Biochemist: The site on thioredoxin offers an exposed tryptophan, nonpolar side chains and a loop with open backbone groups. How does a nanobody cover that greasy surface while giving partners to the polar atoms it buries?

Target sequence: MSDKIKHVTDASFEADVLQAQGPVLVDYWAEWCGPCKMIAPVLDDIAATYEGKLTVAKLNIDENQETPAKHGVRGIPTLMLFKNGNVEATKVGALSKSQLAAFLDAHL

Starting nanobody: QVQLVESGGGLVQAGDSLRLSCAASGRTELIITYGWFRQAPGKERERVASIKVKDGSTDYADSVKGRFTISRDNAKRTLYLQMNTLKPEDTAVYYCAALDVNSRLYWGQGTQVTVSS

The two are predicted to dock like this:
Amino acid sequence: MSDKIKHVTDASFEADVLQAQGPVLVDYWAEWCGPCKMIAPVLDDIAATYEGKLTVAKLNIDENQETPAKHGVRGIPTLMLFKNGNVEATKVGALSKSQLAAFLDAHL
Amino acid sequence: QVQLVESGGGLVQAGDSLRLSCAASGRTELIITYGWFRQAPGKERERVASIKVKDGSTDYADSVKGRFTISRDNAKRTLYLQMNTLKPEDTAVYYCAALDVNSRLYWGQGTQVTVSS
Repeated sequence: MSDKIKHVTDASFEADVLQAQGPVLVDYWAEWCGPCKMIAPVLDDIAATYEGKLTVAKLNIDENQETPAKHGVRGIPTLMLFKNGNVEATKVGALSKSQLAAFLDAHL
Repeated sequence: QVQLVESGGGLVQAGDSLRLSCAASGRTELIITYGWFRQAPGKERERVASIKVKDGSTDYADSVKGRFTISRDNAKRTLYLQMNTLKPEDTAVYYCAALDVNSRLYWGQGTQVTVSS
């Protein structure tokens, strides 16, 4: 959908997220997760709005099981903000656009 | 808060049918979606089927469409997977999963299905 969303995998996570220049918001999601699908257009908007300030990435937990386990992901959707390779903040559950913007503004 | 226990696996021959059951206990009124997953040796886990609690709508992986049916009995708090026309490639550990309104995932311990030719 949006060319601004980076799709990351267990294999690419180190390079795309942990070693990235600038903050990365990772959405842990799955196809069977209704709330995950509800926030997808919100993430598209955020990626456009925060272009240059934030990279938005998605990791499909059905296809990539190593990274969610390493980061203690026990629910979906989970939004995890990385700064300089470290977890800055985590939010579990679907968010409205205004809630996600507030979350990001508090931590960027 | 929710516990899931699978049963019904076993060794069968190609072309056979099996019915898997998943007993749910705990705060099951909070569950919004159930699913069946499977993992063959050396492969990643894949989604087999899912069912939404609210409207009963289902979705299936292409590899099982027309052969497998997901269903549930709310009164018995039990999820089912009817597997017909089994193939050797269906051999896997089958897992029951649930997602609740608080975005929490729950997994069962799995039941082995082995399909011999």

Structural biologist: The structures and binding effects here are all computed, and nothing is measured. Numbering runs sequentially along each chain, with no antibody scheme. Initially, binder T33, F37, R47, A97, L99 and L105 surround target W32, and binder I32 rests on target P35. The nanobody's CDR3 loop runs alongside the target loop from R74 to I76.

Biochemist: Each mutant is made from the running best and compared with it, beginning with the starting design. What do L99N and S103Y do in CDR3?

Structural biologist: L99 lies against target W32 and C33, while S103 hydrogen bonds to the backbone of target I76 through both its backbone and its side chain. Predicted binding is greatly reduced, and no reliable pose emerges. Losing either the nonpolar cover or the serine hydroxyl could be responsible.

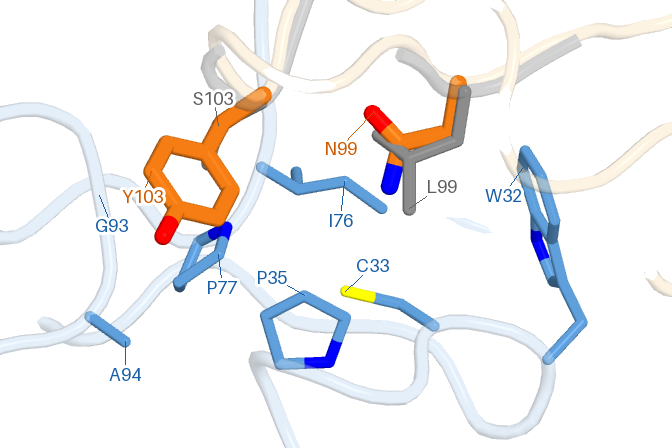
L99N and S103Y near target W32, C33 and I76, with old side chains gray, new ones orange and target residues blue. The close-ups each come from a single predicted structure, whose polar contacts are dashed; the text follows the consensus of the predictions, so the two can differ.

Biochemist: And S103N alone?

Structural biologist: This replaces the hydroxyl that reaches the backbone of target I76. The predicted loss is large, with the binding position left uncertain. Asparagine can also hydrogen bond, so the serine's exact reach and geometry probably matter.

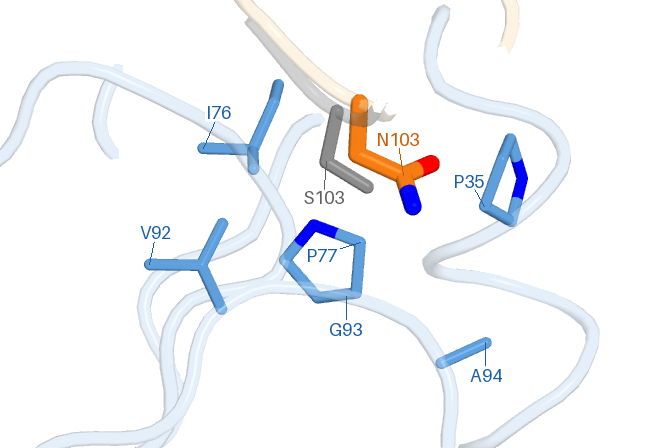
S103N beside target P35, I76 and P77.

Biochemist: What about S103R with R104E?

Structural biologist: S103 bonds to target I76, and its neighbor R104 leans on target R74. Predicted binding is sharply reduced, and the complex has no dependable arrangement. Glutamate might complement the target arginine, but any benefit could be masked by losing the serine.

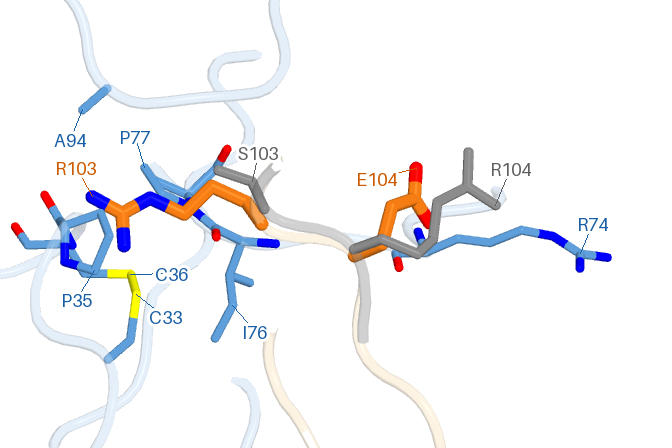
S103R and R104E laid onto the earlier design's pose, near target R74 and I76.

Biochemist: How does A97V with L105G fare?

Structural biologist: Both CDR3 residues touch target W32. L105 also covers target G75 and I76 and makes a backbone hydrogen bond with target R74. There is a large predicted loss, without a trustworthy pose. Glycine probably leaves a gap and loosens the loop, though valine may contribute.

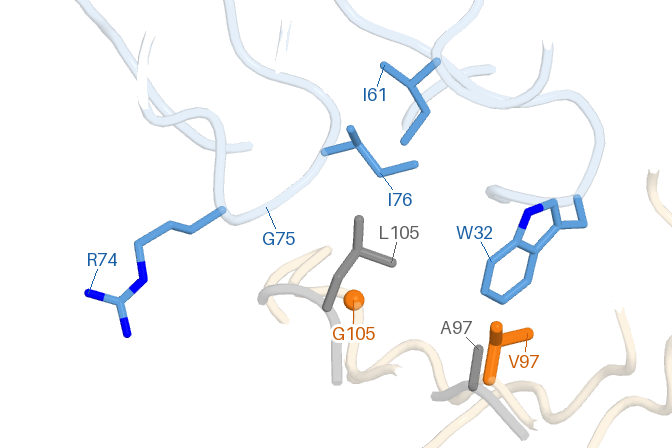
A97V and L105G near target W32, G75 and I76.

Biochemist: Suppose two aromatics enter CDR3, with A98W and L105Y?

Structural biologist: A98 only grazes target W32, whereas L105 sits against target W32, G75 and I76. Predicted binding is much reduced, and the nanobody cannot be placed with confidence. The rings may crowd this region or reshape the loop.

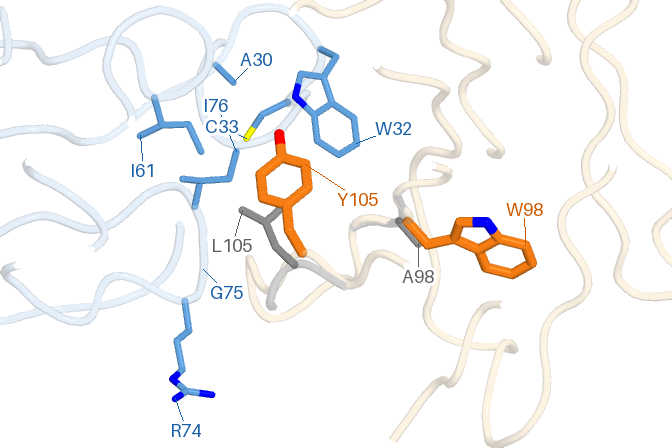
A98W and L105Y laid onto the earlier design's pose, near target W32 and I76.

Biochemist: What happens with S50D and S103Q?

Structural biologist: S50, in CDR2, brushes target W32, and S103 bonds to target I76. The result is a predicted loss, again with an uncertain pose. Glutamine may overshoot the serine's partner, and aspartate may be costly to bury beside a tryptophan.

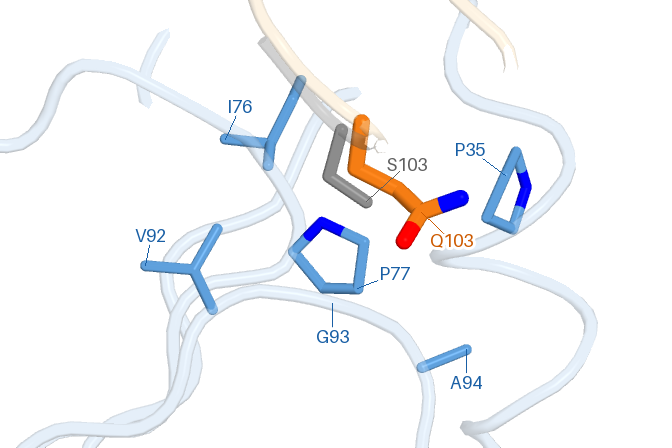
S103Q near target P35, I76 and P77.

Biochemist: And N102Y with S103Y?

Structural biologist: N102, in CDR3, has only a faint contact with target V92, next to the serine's bonds with target I76. Predicted binding is reduced. Y102 finds no lasting partner, while Y103 lies against target P35, I76, P77 and G93. It keeps the backbone bond to I76 but lacks the side-chain one, and binder R104 no longer rests on target R74. A ring can apparently fit here, but the added packing seems not to repay what is lost.

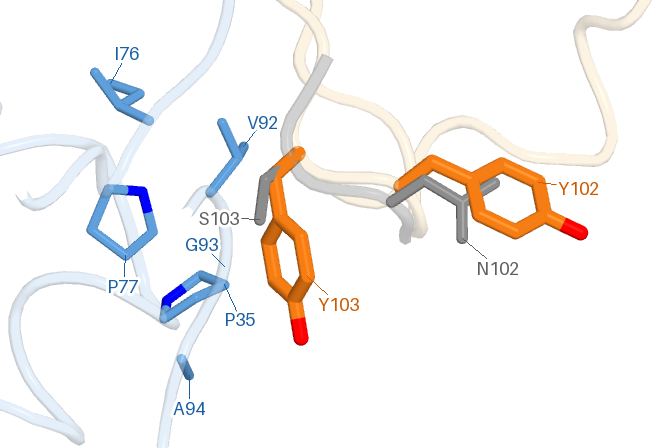
N102Y and S103Y near target P35, I76, P77 and V92.

Biochemist: What of two conservative replacements, I32L and S103T?

Structural biologist: I32, in CDR1, rests on target P35, and S103 offers its hydroxyl to target I76. This mutant shows a predicted loss and no convincing pose. Threonine keeps a hydroxyl, but its methyl group may alter how it points. Leucine could also fit the proline less well.

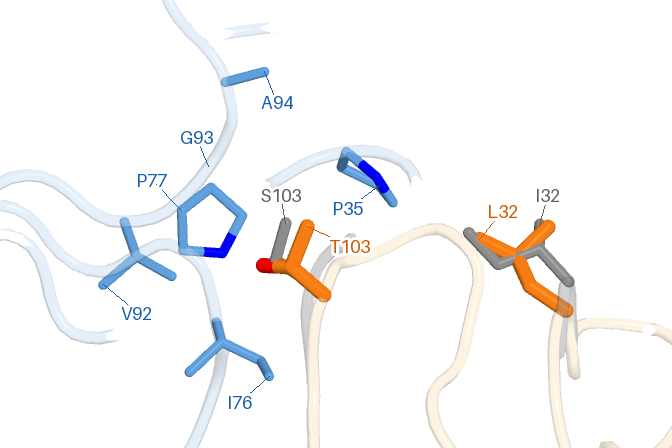
I32L and S103T with target P35 and I76.

Biochemist: How about K52D with L105I?

Structural biologist: K52, in CDR2, has no consistent target contact. L105 touches target W32, G75 and I76 and bonds to the backbone of target R74. Predicted binding is improved, so this becomes the running best. I105 preserves those contacts, D52 remains uninvolved, and binder R104 stops packing against target R74. Isoleucine branches closer to the backbone and may steady the extended loop, but the charge reversal could also contribute.

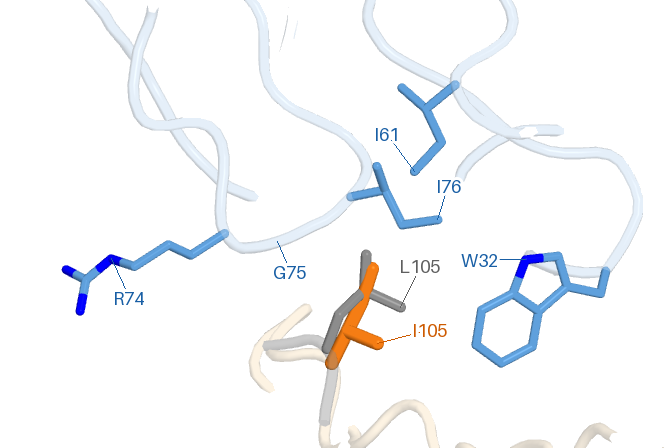
L105I among target W32, R74, G75 and I76.

Biochemist: On that background, what do A97F and S103I do?

Structural biologist: A97 now just skims target W32, and S103 still bonds to target I76. The predicted loss is large, and no pose is well supported. Isoleucine has no side-chain hydrogen bond to offer, and phenylalanine may crowd the tryptophan.

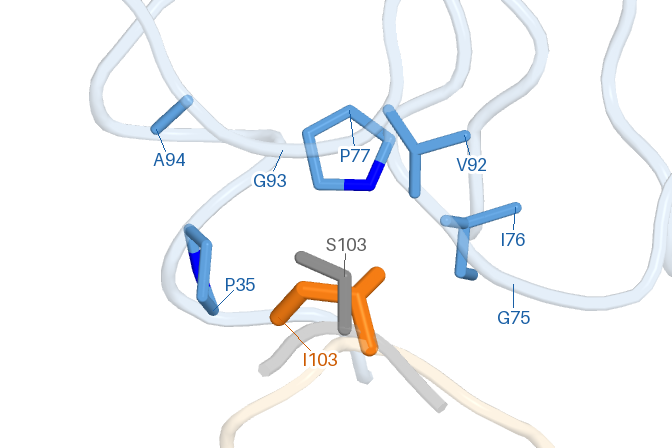
S103I near target P35, I76 and P77.

Biochemist: What about V101S?

Structural biologist: V101 is in CDR3 but makes no sustained contact with the target. There is a predicted gain, and S101 joins D52 and I105 in the running best. The serine has no regular partner either, and binder R104 now lies near the like-charged target R74, so contacts do not explain the gain. Serine may suit an exposed loop position better.

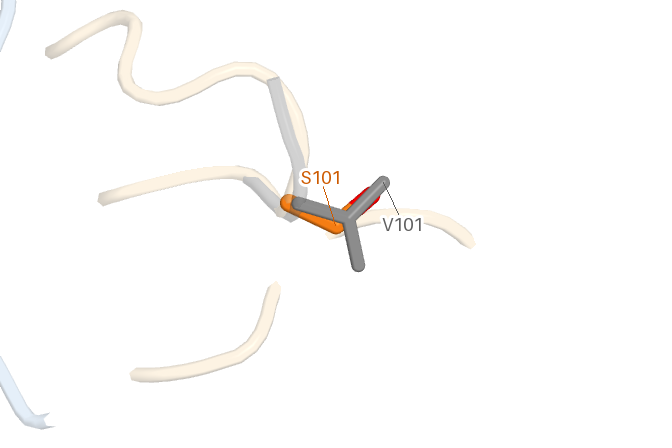
V101S, with no target residue close enough to be drawn.

Biochemist: And I32R with G35L, both in CDR1?

Structural biologist: I32 sits on target P35, and G35 scarcely reaches target W32. Predicted binding is reduced. R32 still meets the proline and L35 packs against the tryptophan, but binder T33 loses its contact with that ring. Binder E44 also ceases to lie near the like-charged target D10. The added bulk may shift the nanobody, exchanging one contact for another.

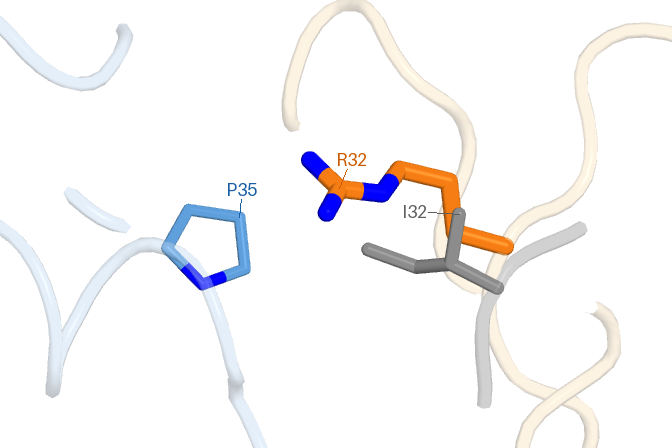
I32R beside target P35.

Biochemist: What comes of S103D with R104K?

Structural biologist: S103 bonds to the backbone of target I76, and R104 is close to target R74. Predicted binding is greatly reduced, with no settled pose. Lysine retains the positive charge, so I suspect the aspartate, which normally cannot donate a hydrogen bond as serine can. The pair does not isolate it, though.

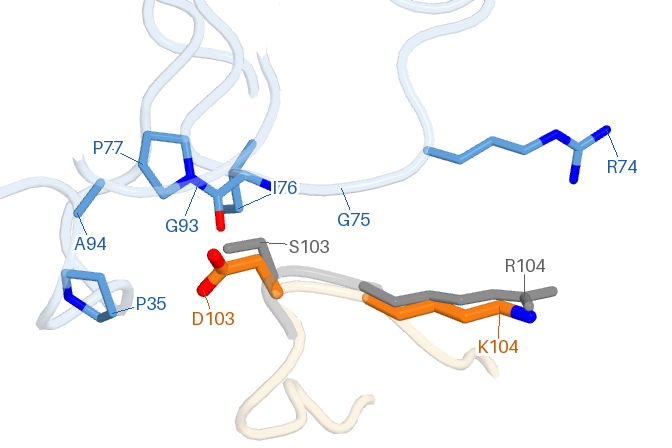
S103D and R104K near target R74 and I76.

Biochemist: How do S50N and A97Q behave?

Structural biologist: S50 lightly touches target W32, and A97 packs against it in the current running best. Together the replacements bring a predicted gain, and both are carried forward. N50 and Q97 each lie against the tryptophan. Their longer, neutral side chains probably fill space around the ring while keeping polar ends that tolerate water.

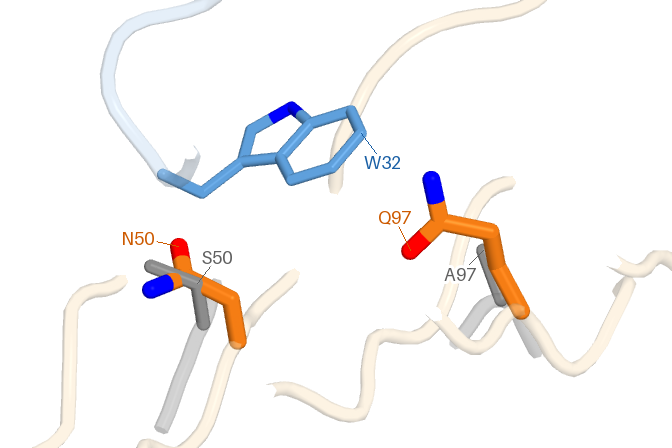
S50N and A97Q around target W32.

Biochemist: Then what does N50V do?

Structural biologist: N50 is packed against target W32, and exchanging it gives a predicted loss. Valine also touches the ring, so simple contact is evidently not enough. The flat, polar amide may suit this spot better than a branched hydrocarbon.

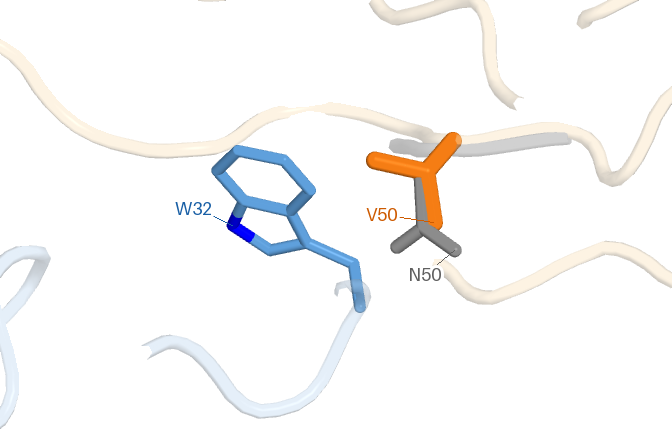
N50V beside target W32.

Biochemist: And Q97Y with R104Q?

Structural biologist: Q97 contacts target W32, while R104 sits near the positive charge of target R74. Predicted binding is strongly reduced. Y97 still packs on the tryptophan, Q104 only grazes target R74, G75 and V92, and framework R45 of the binder gains packing against target Q65. Tyrosine may fit poorly, or the arginine may matter despite its charge. The contacts do not settle it.

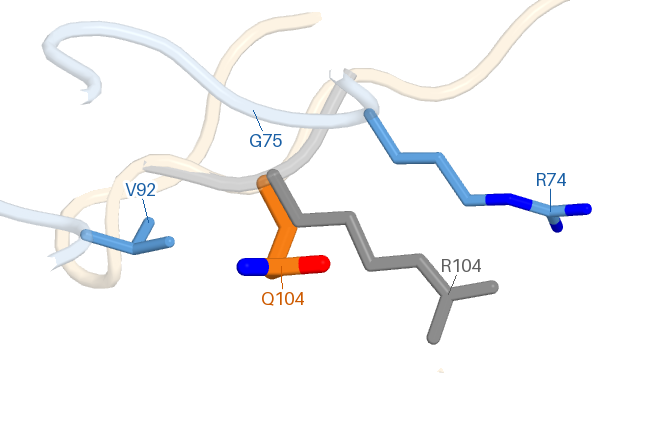
R104Q near target R74, G75 and V92.

Biochemist: What if Q97A and I105L restore two starting residues?

Structural biologist: Both Q97 and I105 touch target W32, and I105 also lines the target loop from R74 to I76. The outcome is a large predicted loss. Alanine and leucine keep the same partners, and binder R45 gains packing against target Q65. Since N50, D52 and S101 remain, at least one of Q97 and I105 matters here, presumably through closeness of fit.

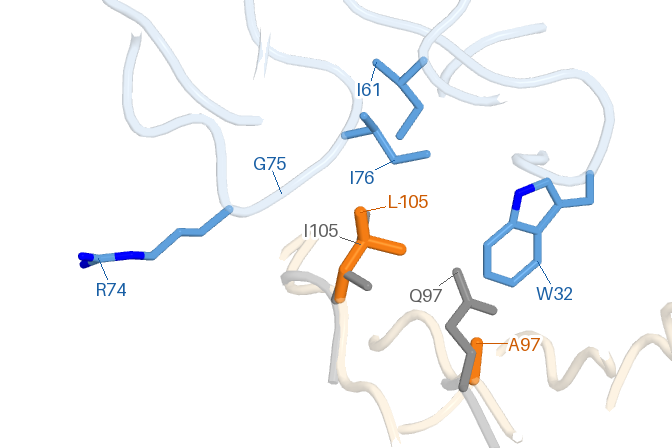
Q97A and I105L near target W32, G75 and I76.

Biochemist: What does I32V do?

Structural biologist: I32 rests on target P35, and valine is one carbon shorter. Predicted binding is reduced. V32 holds no steady contact with the target, which suggests that the extra carbon is needed to reach the proline.

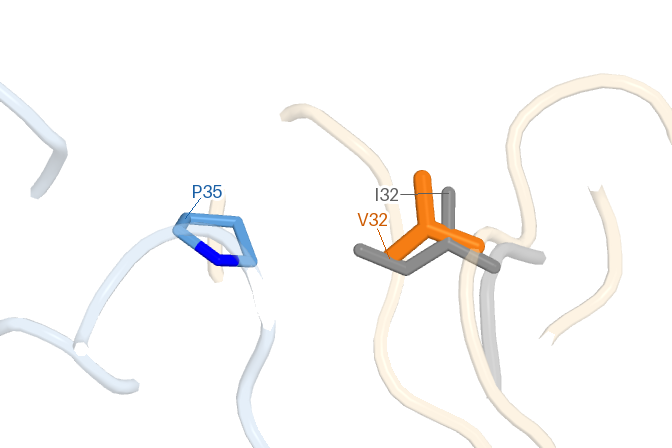
I32V near target P35.

Biochemist: And I105Y?

Structural biologist: I105 packs against target W32, G75 and I76, with a backbone bond to target R74. The predicted loss is large. Y105 keeps that bond, touches target I61, R74, G75 and I76, and adds a hydrogen bond to the backbone of target V73. However, it no longer packs on W32, and the new contacts apparently cannot compensate.

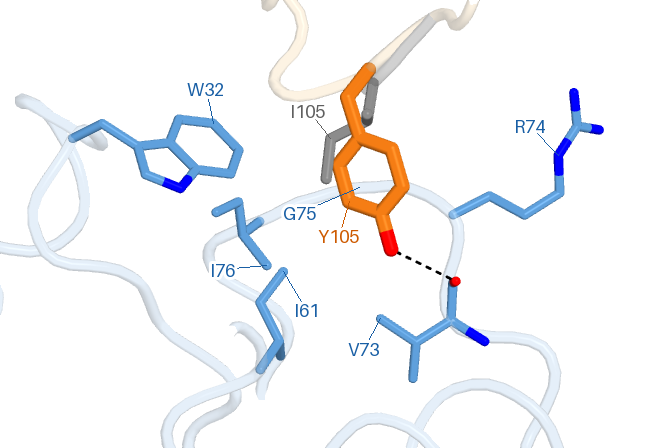
I105Y among target W32, I61, V73, R74, G75 and I76.

Biochemist: Which design comes out best overall?

Structural biologist: It is the one carrying S50N, K52D, A97Q, V101S and L105I. Its predicted binding is greatly improved over the start, and its modelled interface is confident.

Final nanobody: QVQLVESGGGLVQAGDSLRLSCAASGRTELIITYGWFRQAPGKERERVANIDVKDGSTDYADSVKGRFTISRDNAKRTLYLQMNTLKPEDTAVYYCQALDSNSRIYWGQGTQVTVSS

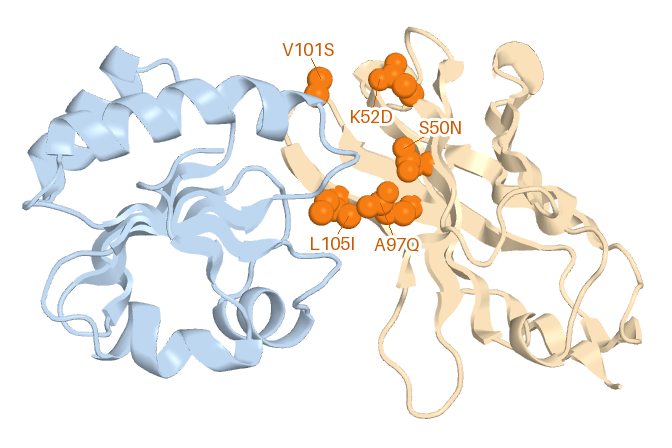
The final complex, with the target pale blue, the binder pale orange and side chains that differ from the start as orange spheres.

Biochemist: So what does this target want from a binder?

Structural biologist: The predictions favor a close fit around target W32, supplied by binder T33, F37, N50, Q97, L99 and I105. That surround mixes nonpolar groups with neutral amides at 50 and 97. At binder position 32, they favor isoleucine, which reaches target P35.

Along the target loop, they favor serine at binder position 103, bonded to the backbone of target I76. At 105 they favor an aliphatic residue, isoleucine in the best design, that touches target W32 while its backbone pairs with target R74. Away from direct contact, serine is preferred to valine at 101, while the value of D52 is unresolved.

They argue against replacing S103, shortening I32, or putting valine at 50 or tyrosine at 105. Mutants with aromatics at 97 or 98 also show predicted losses, though always alongside another replacement. Like charges remain, binder E44 near target D10 and binder R104 near target R74, and nothing here shows that removing them helps. Overall, the predictions favor keeping the backbone hydrogen bonds and refining the fit around the tryptophan over adding bulk.